Single changes in a nanobody against a cyanobacterial response regulator

The target was a Cyanophyceae response regulator with CheY-like receiver, AAA-type ATPase and DNA-binding domains, of which this sequence may cover just one. All structures here were generated by a model, and the effects on binding were predicted from those interfaces, not measured.

Target: MPLILIVDDAQFTRRVICKSLQKQGYITREASNGREAIGLLDEEVPDCILLDLLMPEFDGWDVLTFLKENNYQIPVIVITADIQETSRQHCFELGAKAVINKPPKPDELNNALKKILGCTEENAR

Starting nanobody: QVQLVESGGGLVQAGGSLRLSCAASGSTFNINLMGWYRQAPGKQRELVATILRRGFTYYADSVKGRFTISRDNAKNTVYLQMNSLKPEDTAVYYCRHEKISYGDSYDYWGQGTQVTVSS

Co-folded model of the target and the binder:
């Protein structure tokens, strides 16, 4: 069973995503901020991270930077309300595999996860 | 009850070095994150560096290449080696220990140690 870490400071958003993924057979873990997310990576490495960019203190950009600088091989899907093209391109430069608008449509999220977890050589825009 | 005690602060000339340490007492097993924050007068407290139990690190851009964080898990102690110090590094430095796990999270702060960098 693939393990998905959901990182978002909004409790409602995390619950909706977790419920949808659990119905599809994923194991889910939650983090409400970036510091919690990197701490949990020390305990258990997920198969994929769903990452919000806009969080207080240690944000999603900090998490992406941390993963890149420490050479983590964990695919990241960014889920964010702010999808300007420059921000999208910067996510890919920091190693994100996909960028999805909030709220993520279940089909869109599921398709991205299947693509990412099925092939490590493919890149998402 | 966990207490964090910082030491190693003081007055130093620009370009100099200091080494901060922060030791924990009490029950401190399974600390995931150790780190250093600083607060200059009139400013918000900011993250300086953090280190995971397995040694992975993160640094603020303002200190990259000059500061090095390390930890000794056996002593529950975190260190900050500060080289090439600038007057802008003048602040009270606080250590932070976090235990993050499913169902339980603990967040411990030290009382702070003053670092003053003169030109």
């Amino acid at each position: 069973m693939p393990l998905i870490l959901i990182v978002d400071d909004a409790q409602f958003t995390r619950r909706v995503i977790c419920k949808s993924l659990q119905k599809q057979g994923y194991i889910t873990r939650e983090a409400s901020n970036g510091r919690e997310a990197i701490g949990l990576l020390d305990e258990e490495v997920p198969d994929c991270i769903l990452l919000d960019l806009l969080m207080p203190e240690f944000d999603g950009w900090d998490v992406l930077t941390f993963l890149k600088e420490n050479n983590y091989q964990i695919p990241v899907i960014v889920i964010t309300a702010d999808i300007q093209e420059t921000s999208r391109q910067h996510c890919f430069e920091l190693g994100a595999k996909a960028v999805i608008n909030k709220p993520p449509k279940p089909d869109e999220l599921n398709n991205a996860l299947k693509k990412i977890l099925g092939c490590t050589e493919e890149n998402a825009r | 009850q966990v207490q964090l005690v910082e030491s190693g602060g003081g007055l130093v000339q620009a370009g100099g070095s200091l080494r901060l340490s922060c030791a924990a007492s009490g029950s401190t097993f399974n600390i995931n994150l150790m780190g250093w924050y600083r607060q200059a007068p009139g400013k918000q407290r900011e993250l300086v560096a953090t280190i995971l139990r397995r040694g992975f690190t993160y640094y603020a851009d303002s200190v990259k290449g000059r500061f090095t964080i390390s930890r000794d898990n056996a002593k529950n102690t975190v260190y900050l080696q500060m080289n090439s110090l600038k007057p802008e590094d003048t602040a009270v430095y606080y250590c932070r220990h976090e235990k993050i796990s499913y169902g339980d999270s603990y967040d411990y702060w030290g009382q702070g140690t003053q670092v003053t960098v003169s030109s």

Residues are numbered sequentially along each chain, with no antibody numbering scheme. The starting nanobody sat on a largely helical face of the target. Its CDR1 and CDR3 lay along the helix carrying target R35 to E43, while CDR2 reached from that helix across to target F66 and N70. The framework joined in too, with binder Y37 hydrogen-bonding to target R35, binder L47 resting on target F58, and binder K64 pairing with target E69. Each mutant below carried one change to the parent, meaning the best design up to that point.

1. T50K changed a CDR2 threonine that only grazed target R35 and I38. Predicted binding was greatly reduced. The mutant had no reliable bound pose. Lysine is much longer than threonine, and it probably crowded the interface while bringing a positive charge near target R35.

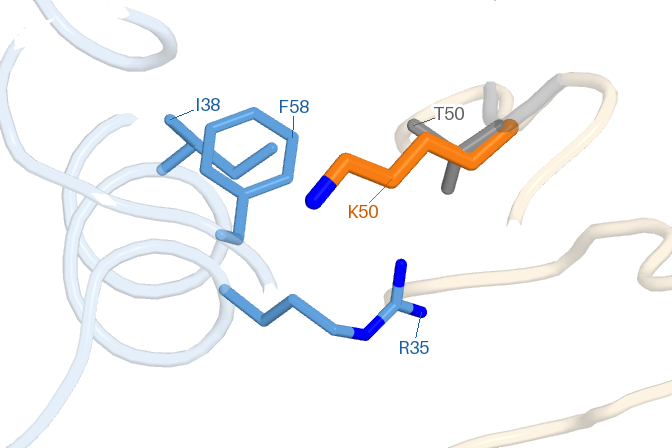
T50K overlaid on the parent's pose near target R35, I38 and F58, with the old side chain gray, the new one orange and target residues blue. Only one of the repeated predictions is pictured each time, with dashes for its possible hydrogen bonds; the text counts only contacts that most of the models share.

2. R53T replaced a CDR2 arginine that formed salt bridges with target D42 and E43, lay against D42 and hydrogen-bonded to it through the backbone. The change was predicted to be tolerated, and the parent was kept. The threonine made little contact, and binder R96 lost its packing on target R35, but neighboring binder R54 picked up a salt bridge to target D42. That substitute may have covered the loss.

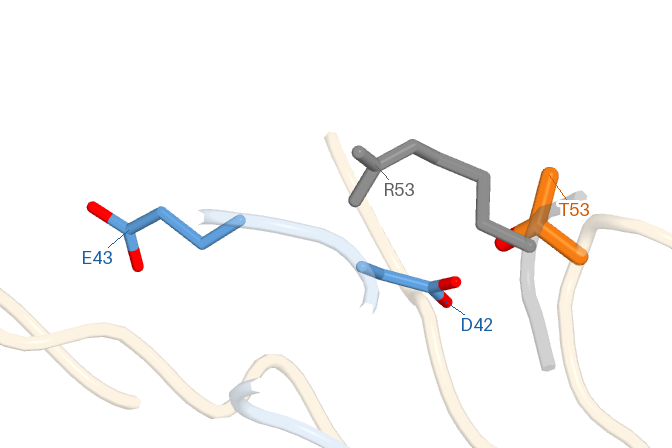
R53T beside target D42 and E43.

3. L52K altered the CDR2 leucine nestled against target I38, D42 and F66. Predicted affinity decreased sharply, and the complex could not be modelled with confidence. Although target D42 offered a possible charge partner, the likely cost of burying an amine against isoleucine and phenylalanine was greater.

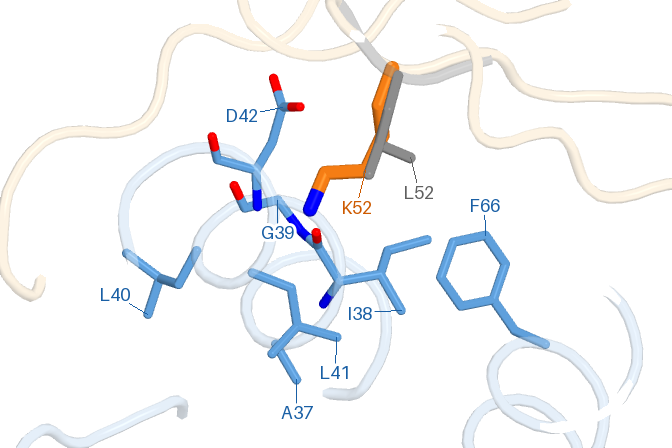
L52K overlaid on the parent's pose, with target residues including I38, D42 and F66.

4. N32D swapped a CDR1 asparagine that hydrogen-bonded to target E43 for its acidic counterpart. This was predicted to weaken binding, and no dependable pose emerged. Aspartate cannot normally donate that hydrogen bond, and it was probably repelled by target D42 and E43.

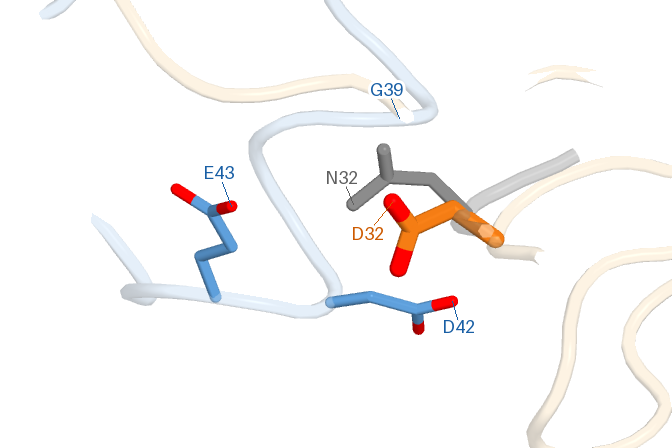
N32D next to target G39, D42 and E43.

5. L52N returned to the leucine that touched target I38, D42 and F66, this time with a neutral amide. It was predicted to be very damaging, and the binding mode was left uncertain. Together with the lysine result, this suggested that the site disfavored polar groups whether or not they were charged.

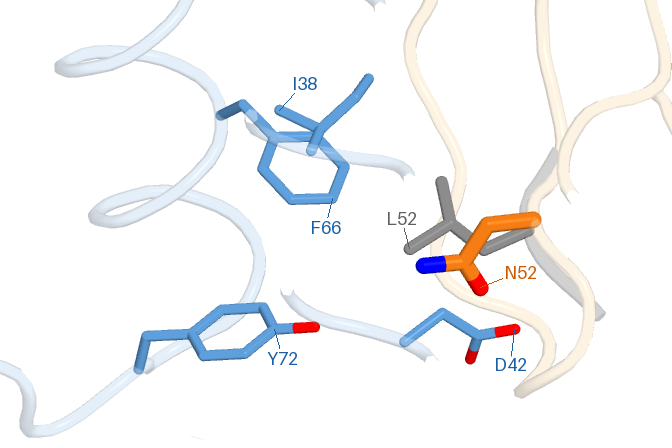
L52N overlaid on the parent's pose among target I38, D42, F66 and Y72.

6. L52G removed that same side chain from between target I38, D42 and F66 altogether. Predicted binding was reduced, though less than with lysine or asparagine. Again there was no trustworthy pose. Losing the nonpolar contact apparently had a cost of its own, and putting a polar group in its place may have added another.

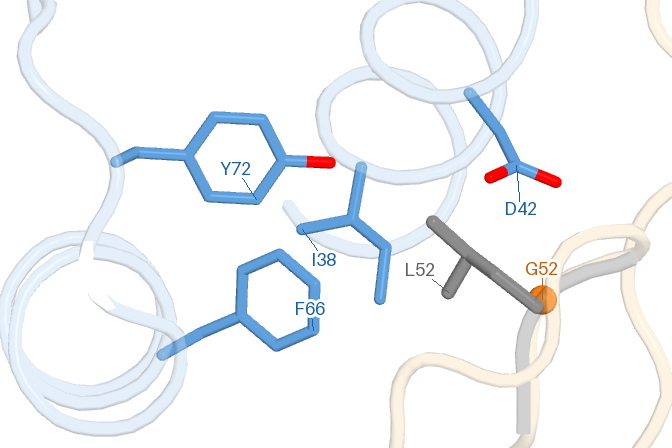
L52G with target I38, D42, F66 and Y72.

7. Y58N replaced a CDR2 tyrosine that lay against target F58, D62 and F66 and hydrogen-bonded to D62. The change was predicted to weaken binding severely, with no convincing placement of the nanobody. Asparagine was probably too short to reach the aspartate and too small and polar to cover the two phenylalanines.

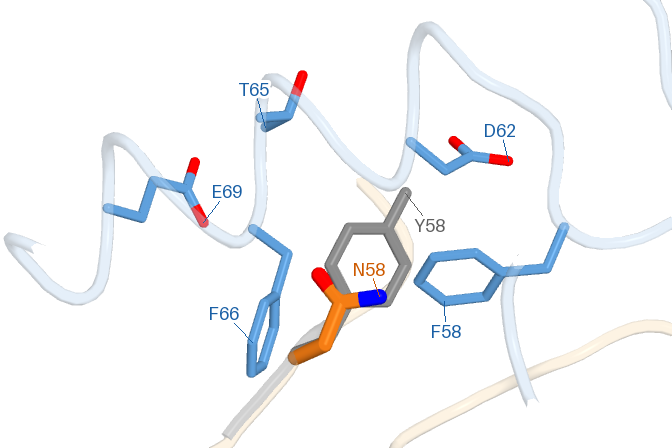
Y58N overlaid on the parent's pose near target F58, D62, T65 and F66.

8. I100E put an acid in place of the CDR3 isoleucine resting on target E36 and L40. Predicted affinity decreased by a large margin, and the model settled on no clear pose. The glutamate presumably gave up nonpolar contact with target L40 while setting a negative charge beside target E36.

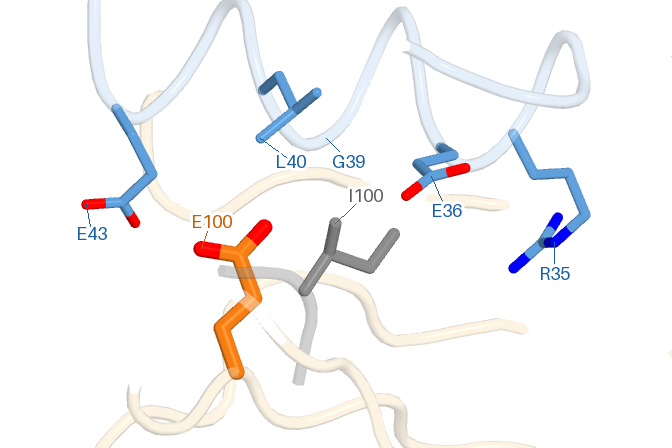
I100E overlaid on the parent's pose, with target residues including E36, L40 and E43.

9. E98G removed the CDR3 glutamate that formed a salt bridge with target R35. This was predicted to be damaging, and the mutant's pose was unreliable. Loss of the charge pair was the simplest explanation, although glycine may also have loosened the loop.

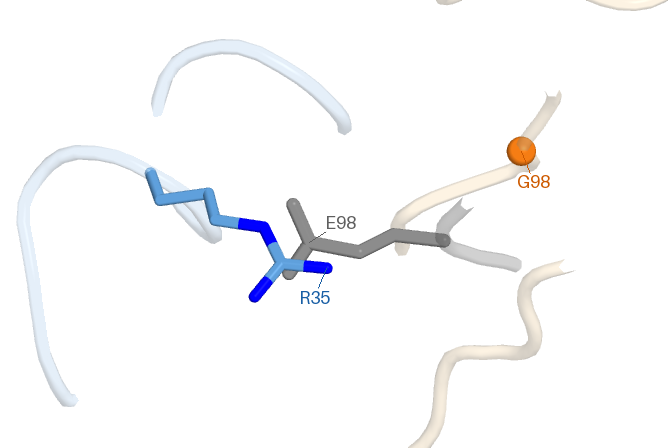
E98G opposite target R35.

10. L33Q changed the CDR1 leucine that lay over target R35, I38 and G39. Predicted binding was reduced, and no firm pose was found. A helical glycine leaves a shallow hollow that a nonpolar side chain can fill, and a glutamine amide was probably a poorer fit there.

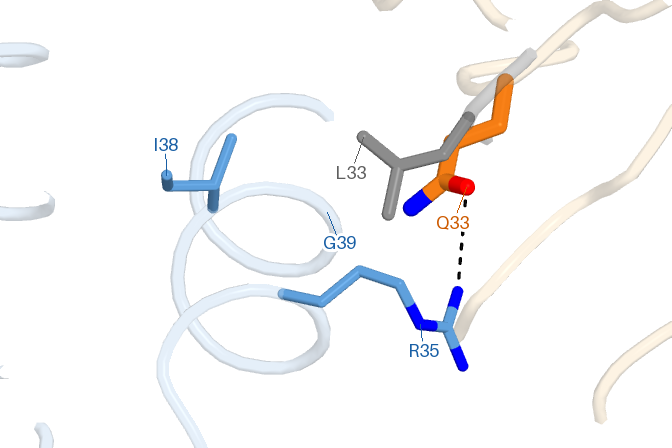
L33Q over target R35, I38 and G39.

11. I100L exchanged the isoleucine on target E36 and L40 for its isomer. Predicted affinity decreased, though less than with glutamate. The pose was too uncertain for contacts to explain why. Since leucine is similarly hydrophobic, the branching of isoleucine may have mattered for the fit or for the shape of the loop.

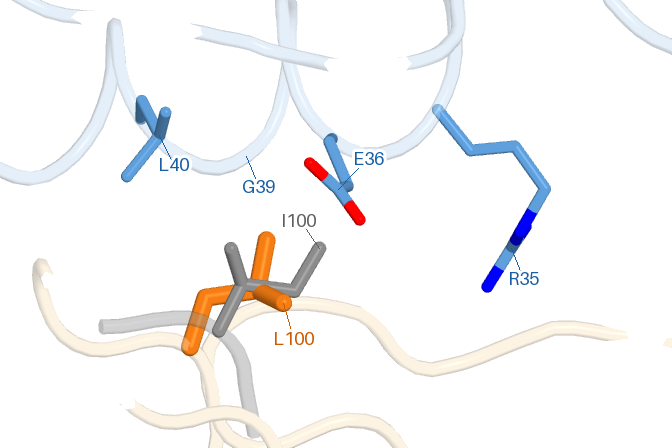
I100L near target R35, E36, G39 and L40.

12. L33E placed a glutamate where leucine had touched target R35, I38 and G39. It was predicted to weaken binding, and it gave no credible complex. Any attraction to target R35 seemed insufficient to make up for the lost nonpolar contact, in line with the glutamine result.

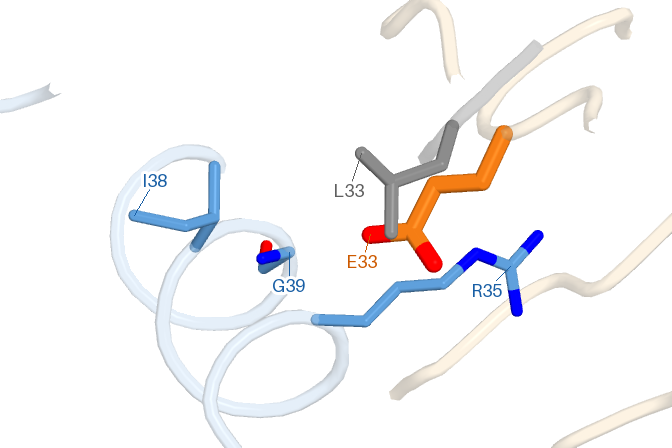
L33E over target R35, I38 and G39.

13. R54L replaced a CDR2 arginine that only brushed target D42. Predicted binding was improved, and this mutant became the parent. The leucine hardly touched target D42 either, while binder R53 lost its packing on that residue and binder R96 lost its packing on target R35. These contacts did not account for the gain.

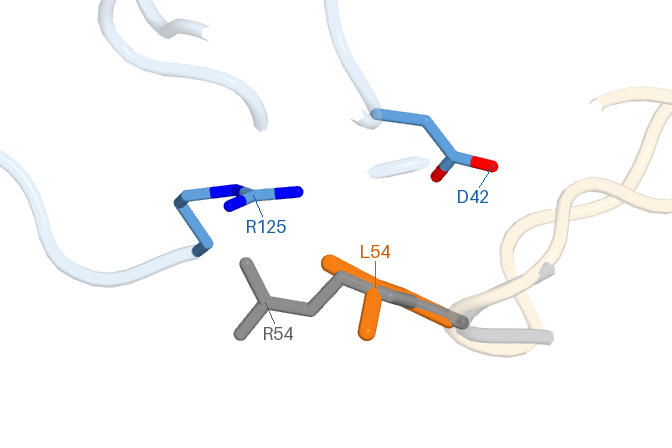
R54L with target D42 and R125.

14. F56A, made on the R54L parent, trimmed a CDR2 phenylalanine that sat against target F66, N70 and Y72. Predicted affinity increased greatly, and the change was carried forward. Alanine still touched all three residues, and new hydrogen bonds ran from binder N32 to the backbone of target G39 and from binder R53 to the backbone of target D42. The ring may have been too bulky, so that removing it let the loops settle closer to the helix.

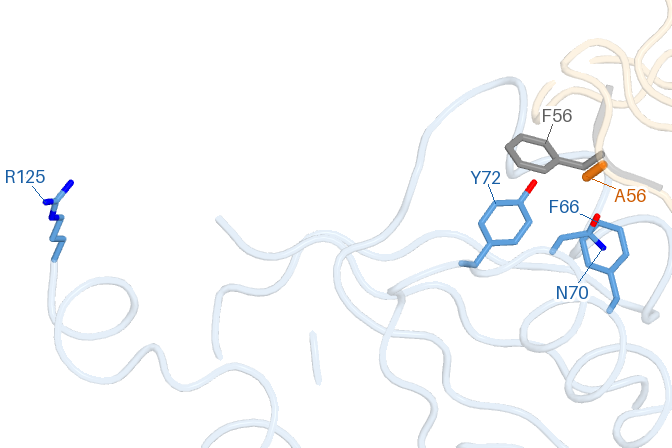
F56A with target F66, N70, Y72 and R125.

15. Y58Q, made on the R54L/F56A parent, replaced the tyrosine that now contacted target F58, D62, T65 and F66 and still hydrogen-bonded to D62. It was predicted to be highly damaging. Glutamine kept contact with the two phenylalanines but lost target D62 and T65, and binder L47 came away from target F58. As with asparagine, an amide seemed unable to stand in for a broad ring tipped with a hydroxyl.

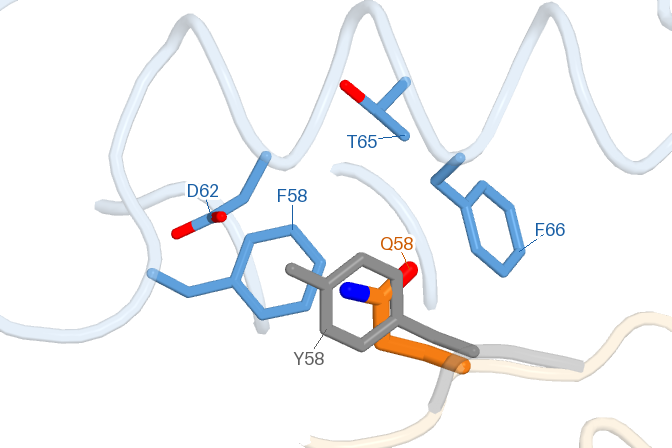
Y58Q among target F58, D62, T65 and F66.

16. Y102D changed a CDR3 tyrosine that leaned on target R29 and L40 in the parent. Predicted binding was essentially unchanged, so the tyrosine stayed. The aspartate lost those contacts and sat near the like charge of target E43, while binder L54 gained a backbone hydrogen bond to target D42. Either the position contributed little or the effects offset each other.

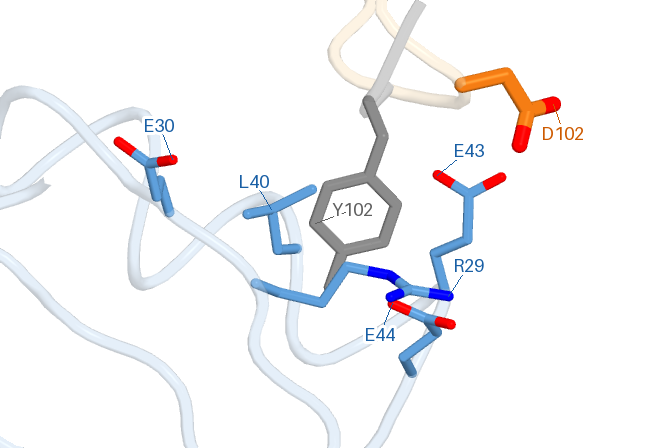
Y102D with target residues including R29, L40, E43 and E44.

17. R96K swapped a CDR3 arginine whose positive charge lay close to target R35. The swap was predicted to be tolerated without a clear benefit, and it was not kept. Binder N32 gained packing on target G39, binder R53 a salt bridge to target E43, and binder L54 a backbone hydrogen bond to target D42. Lysine left the same like-charge pairing with target R35, which may be why little changed overall.

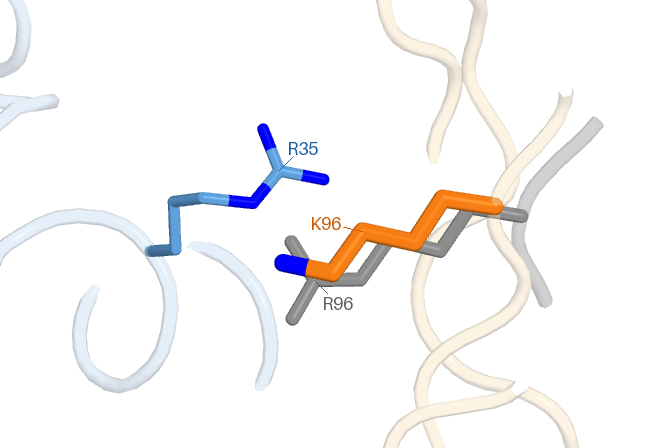
R96K beside target R35.

18. E98D shortened the glutamate that formed a salt bridge with target R35. The change was predicted to be advantageous and was kept. Aspartate preserved the bridge, and binder N32, R53 and L54 gained the same contacts as in the R96K mutant. Those contacts had brought no clear benefit there, so the likelier reason was that a shorter, less flexible acid held target R35 in a better geometry.

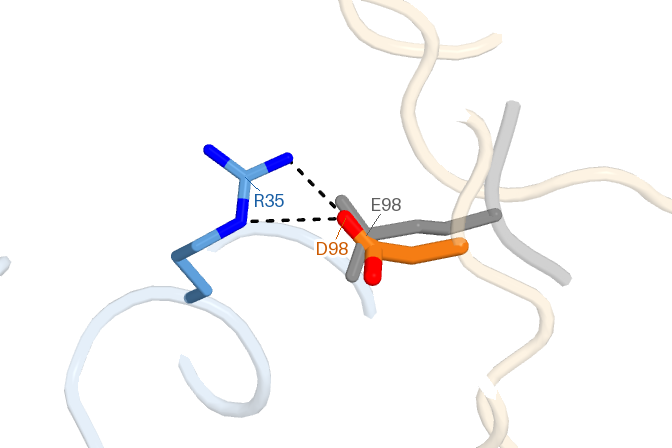
E98D opposite target R35.

The best design overall was R54L/F56A/E98D. Its predicted binding was greatly improved over the start, and its interface was modelled with confidence.

Final nanobody: QVQLVESGGGLVQAGGSLRLSCAASGSTFNINLMGWYRQAPGKQRELVATILRLGATYYADSVKGRFTISRDNAKNTVYLQMNSLKPEDTAVYYCRHDKISYGDSYDYWGQGTQVTVSS

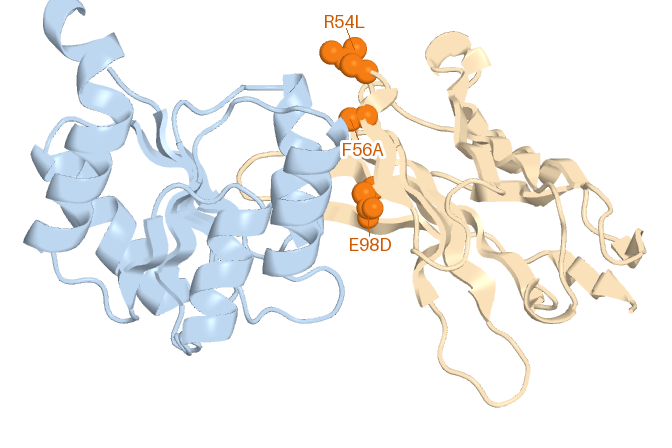
The whole final complex, with the target pale blue, the nanobody pale orange and the side chains that differ from the start as orange spheres.

For this target, the predictions favored a nonpolar core made of binder L33 over target I38 and G39, binder L52 between target I38 and F66, and binder I100 on target L40, where even leucine fell short. They also favored tyrosine at binder 58, spanning target F58 and F66 and hydrogen-bonding to D62. Around that core, the preferred residues were a small alanine at binder 56, leucine over arginine at 54, neutral asparagine at 32, and an acid at 98 to pair with target R35, with aspartate ahead of glutamate. Binder 53, 96 and 102 each accepted the one replacement tried. The things predicted to be worth avoiding were polar or charged substitutes in the core, glycine at binder 52 or 98, lysine at 50, a phenylalanine ring at 56, and an acid at 32 facing target D42 and E43.